Nanobody variants against a Lachnospiraceae shikimate kinase

The surface this nanobody covers on shikimate kinase from Lachnospiraceae is built mostly from helices, with a glycine-rich loop among them. It mixes acidic and basic side chains with hydrophobic patches. Every structure and every binding outcome described here is computed rather than measured.

Target sequence: MNNIYLIGFMGCGKSTLAKNLAEALNMHCMDLDQLIEAKAGQSIRELFDEKGEEYFRDLETYYLKETSNLKNTIVSTGGGAVGREVNRQFLKAQMTFYLEWPFEVLYSRIAGDEKRPLSKSYEQLLELYQYRRALYEESAVYTIGCQDETPYLLVKKIIKLLQEK

Starting nanobody sequence: QVQLVESGGGLVQPGGSLRLSCAASGFTISDYFIGWYRQAPGKQRELVARFVRGRPLKYADSVKGRFTISGDNAKNTVYLQMNSLKPEDTAVYYCNAFSAYGNSPSLLKNYWGQGTQVTVSS

Backbone model:
Amino acid sequence: MNNIYLIGFMGCGKSTLAKNLAEALNMHCMDLDQLIEAKAGQSIRELFDEKGEEYFRDLETYYLKETSNLKNTIVSTGGGAVGREVNRQFLKAQMTFYLEWPFEVLYSRIAGDEKRPLSKSYEQLLELYQYRRALYEESAVYTIGCQDETPYLLVKKIIKLLQEK
Amino acid sequence: QVQLVESGGGLVQPGGSLRLSCAASGFTISDYFIGWYRQAPGKQRELVARFVRGRPLKYADSVKGRFTISGDNAKNTVYLQMNSLKPEDTAVYYCNAFSAYGNSPSLLKNYWGQGTQVTVSS
Repeated sequence: MNNIYLIGFMGCGKSTLAKNLAEALNMHCMDLDQLIEAKAGQSIRELFDEKGEEYFRDLETYYLKETSNLKNTIVSTGGGAVGREVNRQFLKAQMTFYLEWPFEVLYSRIAGDEKRPLSKSYEQLLELYQYRRALYEESAVYTIGCQDETPYLLVKKIIKLLQEK
Repeated sequence: QVQLVESGGGLVQPGGSLRLSCAASGFTISDYFIGWYRQAPGKQRELVARFVRGRPLKYADSVKGRFTISGDNAKNTVYLQMNSLKPEDTAVYYCNAFSAYGNSPSLLKNYWGQGTQVTVSS
């Protein structure tokens, strides 16, 4: 009984895919960011603002490792979880899928969800995307190349890969 | 409160040098992409240099080889060393910090300083 981990840049649909995959495989679903918020009694934004990013990252590392105690669970992580080497080493040892979307697709999803002007955020987000791409690739057993796929089609793609084991 | 404070601007002759500082408070610079931008009169703000985790990531073509971005984590400060200054470098220079580790769009932080004037003229 193995857990499955989904990683990827913001806007890649990790949480939605995790729910759909869990339903299709009759597994549990866990969003790591939501777990951290529940355990801390605060939103991640409040944790960043009041206690700093390093405090949040310590909680993230702790709870990521604690997911190894779960059974039959699809775990989706926050997009920044791959920032720490210890987290990458943990994920590399797990059945981890990287959801790789073209930046333009991710940007359009992010821009649709934000109130901030798009022009300044585009270049900064592109640089962040390029910076993180190698970290995701390093952390994953499989990289899932995505274009226009619906969550349903991505679930089928992952199930097919799991059956090939 | 989060704050970025630029300093080190001034008047300099062509060929001269200046060192700009961007002191950060309320956050740790190693967790952010730090950028220097500039805005000349009548022009749009443009990226000059970008820096993350002790490494320069990018320089504008117009400053490449003349400007150097660097950081001091102990002082929580990023610097822009500007050598061989030209009249075209005259602008207000702004420091920017953008999240390197945000998990989601709502966690991305984008902070700007107030700017420091650089004037290159004889």

Numbering runs sequentially along each chain, without an antibody numbering scheme. Mutations are always in the binder, and each variant is compared with the parent sequence, meaning the best design up to that point.

The first variant has Y to H at position 32 in CDR1, plus G to L at position 102 and L to F at position 107 in CDR3. Against the parent sequence, it likely loses on binding. Position 32 still only grazes target E53. Position 102 gives up its backbone hydrogen bond to target R132, and position 107 leaves target I44 and R45. Both new CDR3 side chains settle on target M10 in a shifted pose, apparently a poor trade.

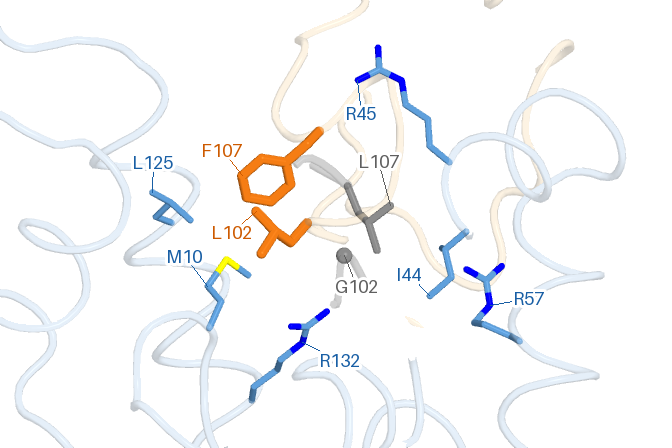
G to L at 102 and L to F at 107 near target M10, I44, R45 and R132, with old side chains gray, new ones orange and target residues blue. In every panel, a dashed line is a polar contact in that particular model; the description keeps to bonds found in a majority of the models.

D to N at position 31 with N to T at position 103 is a probable impairment of binding. Binder N31 replaces a like-charge approach to target E54 with a hydrogen bond. However, the binder's original N103 hydrogen-bonds to target D33, R57 and E60 and to the backbone of G79 and G80. The shorter, branched threonine loses this network and the pose shifts, which plausibly outweighs the charge relief.

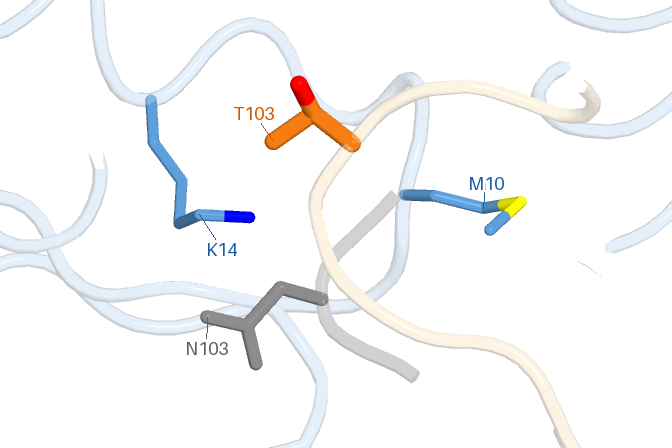
N to T at 103 near target M10 and K14, with the old binder laid onto the new pose.

Relative to the parent sequence, R to I at position 53 in CDR2, N to F at position 103 and L to F at position 108 seem to disfavor complex formation. Position 53 loses its faint target contact, while binder F108 leaves target M10 for a patch including L118, L125 and L128. Binder F103 fills the asparagine's site but makes none of its hydrogen bonds, so added packing may not pay for unpartnered target charges.

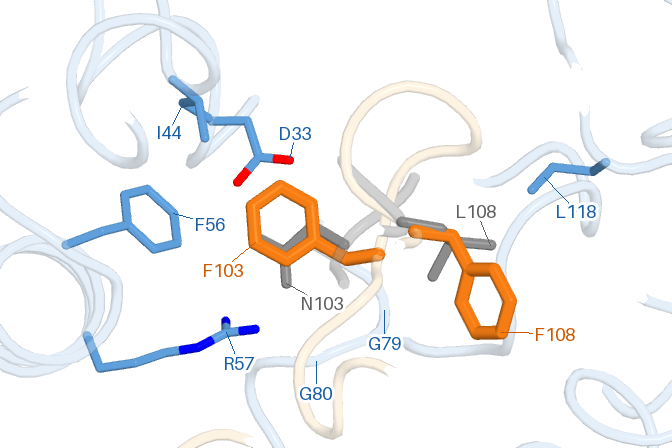
N to F at 103 and L to F at 108, with target D33, F56, R57 and L118.

For this binder, D to G at position 31, N to Q at position 103 and L to P at position 108 are predicted to hinder binding greatly. No reliable complex emerges, so the new contacts are unknown. Glutamine keeps the amide but may be too long for the site beside target D33, and proline may bend CDR3 where leucine touches target M10.

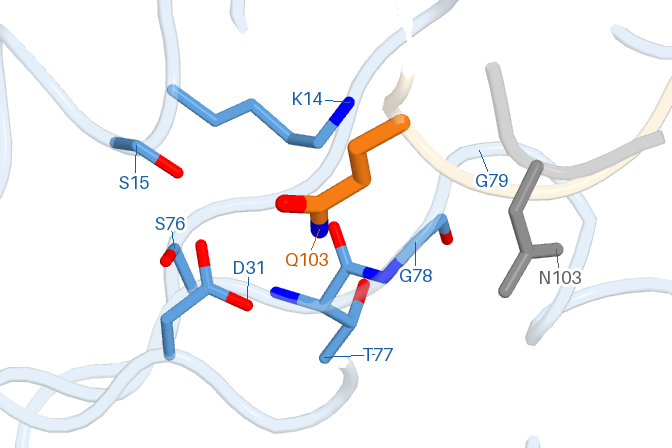
N to Q at 103 overlaid on the parent pose, near target K14, G78 and G79.

With R to I at position 53, N to L at position 96 and S to Y at position 106, the binder likely loses heavily, and its placement is uncertain. Leucine cannot reproduce the hydrogen bond from binder N96 to target Q124. Tyrosine also adds bulk where serine only brushes target R45, though neither effect is isolated.

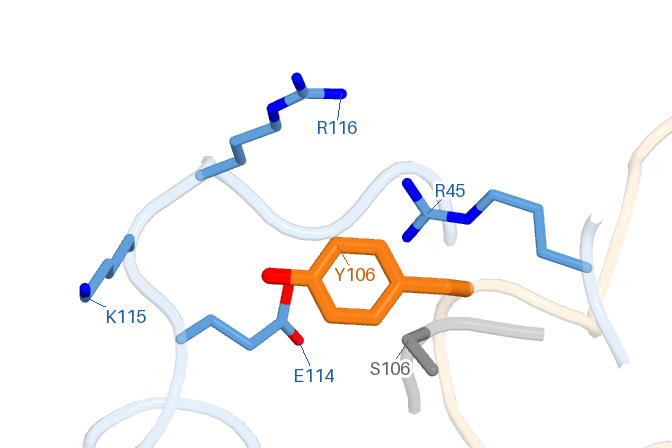
S to Y at 106, with target R45, E114 and R116.

F to Y at position 33, A to I at position 100 and N to Y at position 103 amount to a probable severe impairment, with no trustworthy pose. In the parent, binder F33 lies against target E127, L128 and Y131, and the backbone of binder A100 bonds to target R132. All the replacements are larger, so crowding is a possible cause.

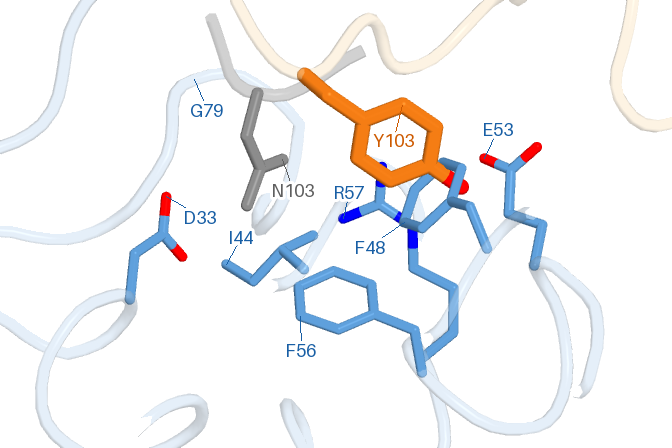
N to Y at 103 overlaid on the parent pose, near target D33, F56 and R57.

R to P at position 50 and Y to R at position 101 seem to strongly disfavor complex formation, leaving the binding geometry unresolved. Proline removes the salt bridge to target E127 and may distort the strand leading into CDR2. Arginine puts a positive charge on a residue whose backbone bonds to target R57 and R132, where repulsion would be expected.

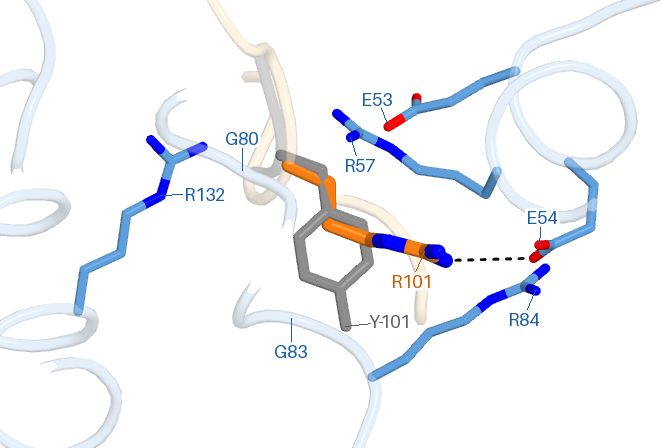
Y to R at 101, with target R57, G83 and R132.

F to V at position 33, Y to Q at position 101 and L to Q at position 107 are expected to hinder binding badly. The variant finds no dependable pose. Position 33 shrinks beside target Y131, while the side chains covering target G83 and I44 become polar, so the loss may reflect weaker hydrophobic packing in several places.

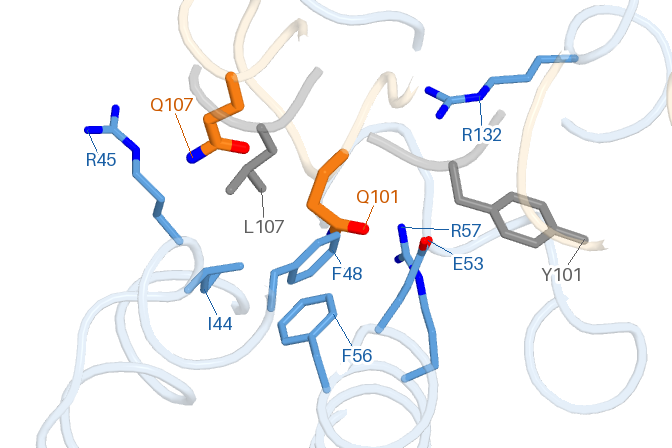
Y to Q at 101 and L to Q at 107 overlaid on the parent pose, near target I44, R45 and R57.

Against the parent sequence, Y to F at position 101 with K to D at position 109 likely wins on binding. Binder F101 keeps the backbone bond to target R57 and the packing on G83, loses the bond to R132, and now reaches Y131. Dropping the hydroxyl may let the ring sit more comfortably there. The charge reversal at 109 swaps a salt bridge with target D49 for one with R45. Either change could be responsible, and both pass into the new parent sequence.

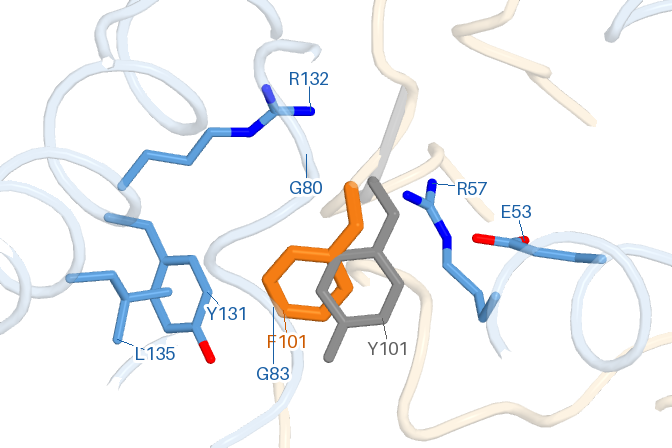
Y to F at 101, with target R57, G83, Y131 and R132.

F to L at position 33 with R to E at position 53 is a probable major impairment. Binder L33 has no lasting target contact, unlike the ring it replaces. Glutamate removes a like-charge approach to target R88 but also loses the arginine's hydrogen bond to the target G83 backbone. The pose moves and binder F101 comes away from target R57 and G83, suggesting that the lost contacts help orient the binder.

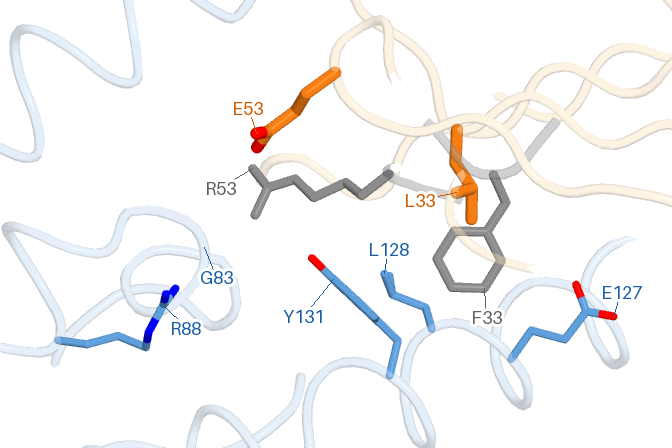
F to L at 33 and R to E at 53, with target G83, R88 and Y131.

S to I at position 99 and P to M at position 105 seem to disfavor complex formation. Isoleucine gains packing on target F48 and E53, where serine makes little contact at all. Methionine keeps target I110 but loses the proline's contact with M10 and its backbone bond to K120. The rigid proline may be useful for shaping the loop.

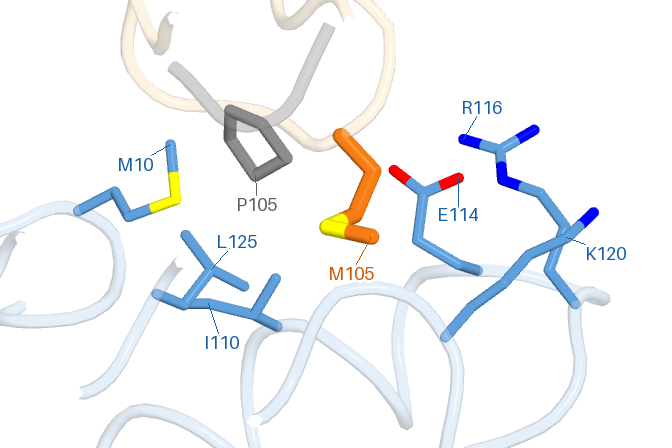
P to M at 105, with target M10, I110 and K120.

F to S at position 98, together with the reversal F to Y at position 101, is predicted to hinder binding severely, and no credible pose forms. Serine is too small to replace a ring resting on target K120, Q124 and L128. Because the starting design accommodates tyrosine at 101, position 98 is the likelier cause, although it is not tested alone.

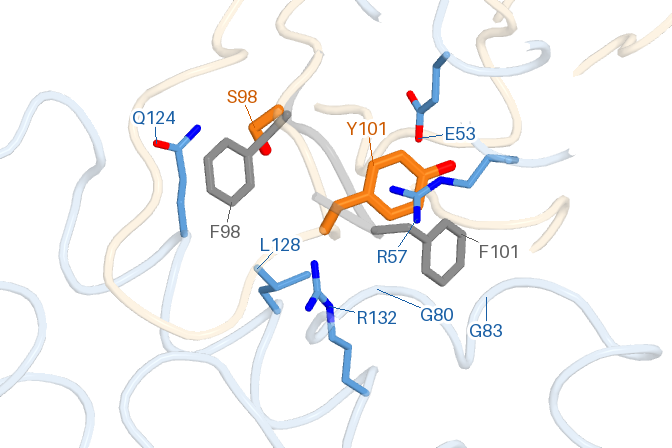
F to Y at 101 and F to S at 98 overlaid on the parent pose, near target R57, Q124 and L128.

A variant with Y to L at position 32, K to Y at position 58 and F to L at position 98 likely loses by a wide margin and cannot be placed with confidence. The parent's Y32 hardly meets the target, but its K58 forms salt bridges with target E123 and E127. Losing that charge along with the ring at 98 could loosen the hold on this helix.

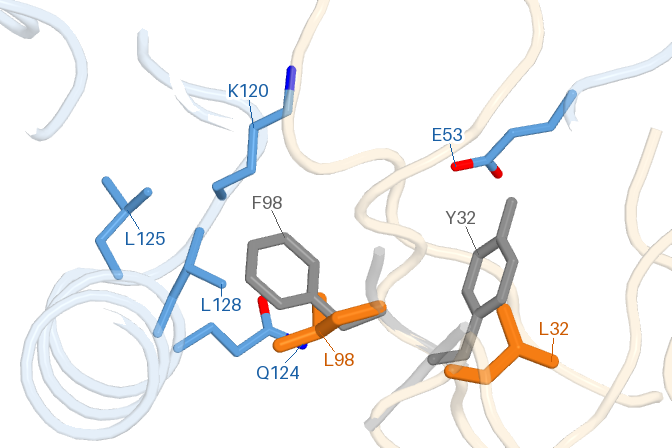
F to L at 98 and Y to L at 32 overlaid on the parent pose, near target E53, Q124 and L128.

S to M at position 99, A to I at position 100 and N to H at position 103 make a probable large impairment. Binder M99 adds packing on target F48 and E53, and binder I100 on target Y131. Histidine retains hydrogen bonds to target D33 and E60 but not those to R57, G79 and G80. The asparagine's full network seems to matter more than extra hydrophobic contact.

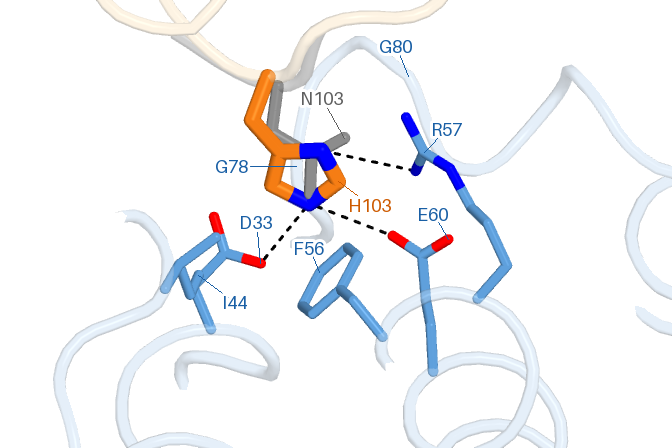
N to H at 103, with target D33, R57, E60 and G80.

Relative to the parent sequence, S to D at position 30, G to P at position 102 and S to N at position 104 seem to favor complex formation. Position 30 stays clear of the target and position 104 still only skims target M10. Proline adds packing on target L128 and, unlike the earlier leucine, keeps the backbone bond to R132, perhaps while stiffening the loop. Binder Y32 and S99 gain hydrogen bonds to target E53, and binder R53 to target Y131, though binder N96 loses target Q124. The individual contributions are not separated, and all three mutations join the parent sequence.

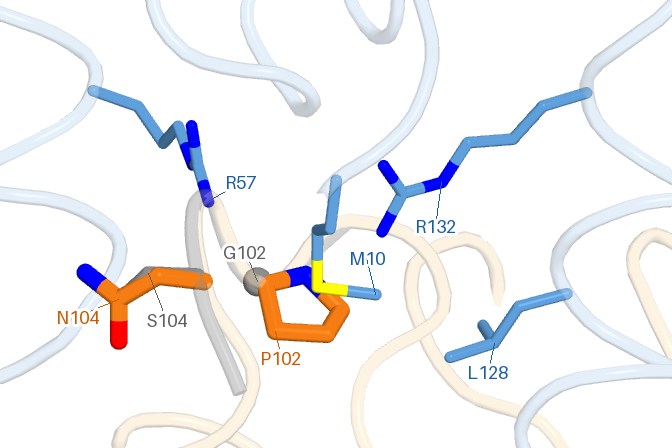
G to P at 102 and S to N at 104, with target M10, L128 and R132.

For this binder, F to W at position 33 and F to L at position 98 are expected to hinder binding sharply. Position 33 still meets target E127, L128 and Y131, and position 98 still meets target Q124 and L128. Elsewhere, binder Y32 loses target E53 and binder V52 loses target Y131, but other contacts appear. The contacts do not explain a drop this large.

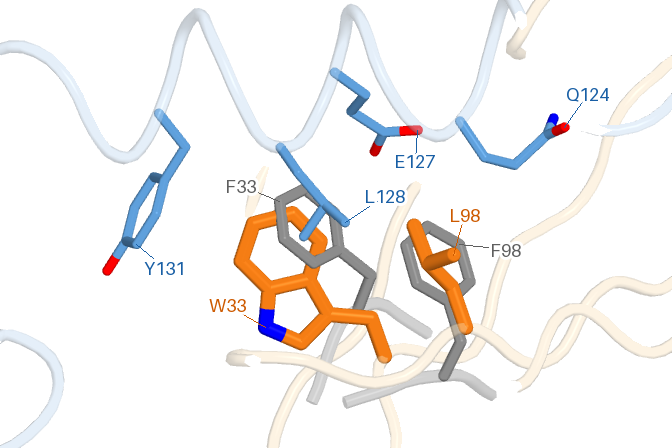
F to W at 33 and F to L at 98, with target Q124, E127, L128 and Y131.

With F to M at position 33, F to L at position 101 and N to S at position 103, the binder likely loses substantially. Methionine keeps the ring's partners, but binder L101 trades the site around target G83, Y131 and L135 for packing on E53 and R57. Binder S103 still bonds to the target G80 backbone yet appears too short to reach D33, R57 and E60.

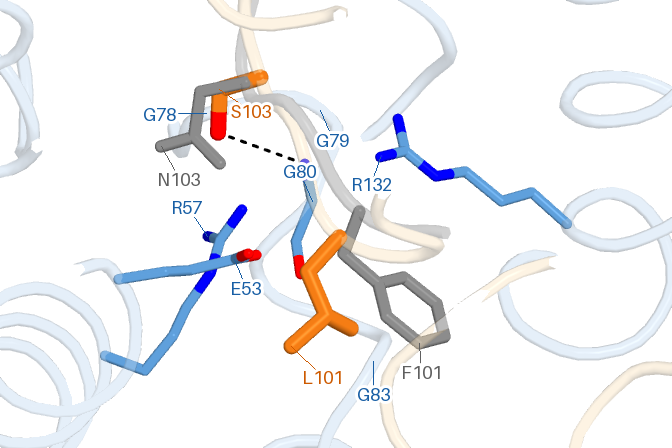
F to L at 101 and N to S at 103, with target E53, R57, G80 and G83.

The best design overall carries S to D at position 30, Y to F at 101, G to P at 102, S to N at 104 and K to D at 109. It is predicted to bind far better than the start, with a confidently modelled interface.

Final nanobody sequence: QVQLVESGGGLVQPGGSLRLSCAASGFTIDDYFIGWYRQAPGKQRELVARFVRGRPLKYADSVKGRFTISGDNAKNTVYLQMNSLKPEDTAVYYCNAFSAFPNNPSLLDNYWGQGTQVTVSS

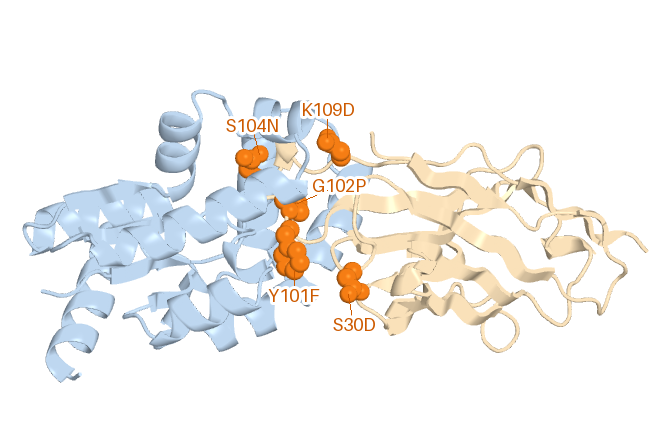
The whole final complex, with the target pale blue, the binder pale orange and side chains that differ from the start as orange spheres.

The predictions favor a binder that combines a close polar fit with aromatic packing, although every inference comes from mutations made in combination. Binder position 103 is best as asparagine, whose compact amide pairs with target D33, R57, E60 and the G80 backbone. Phenylalanine is preferred at binder positions 33 and 98, against the target helix bearing Q124, L128 and Y131, and at 101, between target G83 and L135. Prolines at 102 and 105 and leucine at 107 supply further packing.

The favored charges are binder R50 and K58 facing target E127, and binder D109 facing target R45. Hydrogen-bonding side chains at binder positions 32 and 99 suit target E53. The models argue against replacing N103, resizing the rings at 33 and 98, dropping the ring at 101, or adding hydrophobic bulk to CDR3 at the expense of its hydrogen bonds.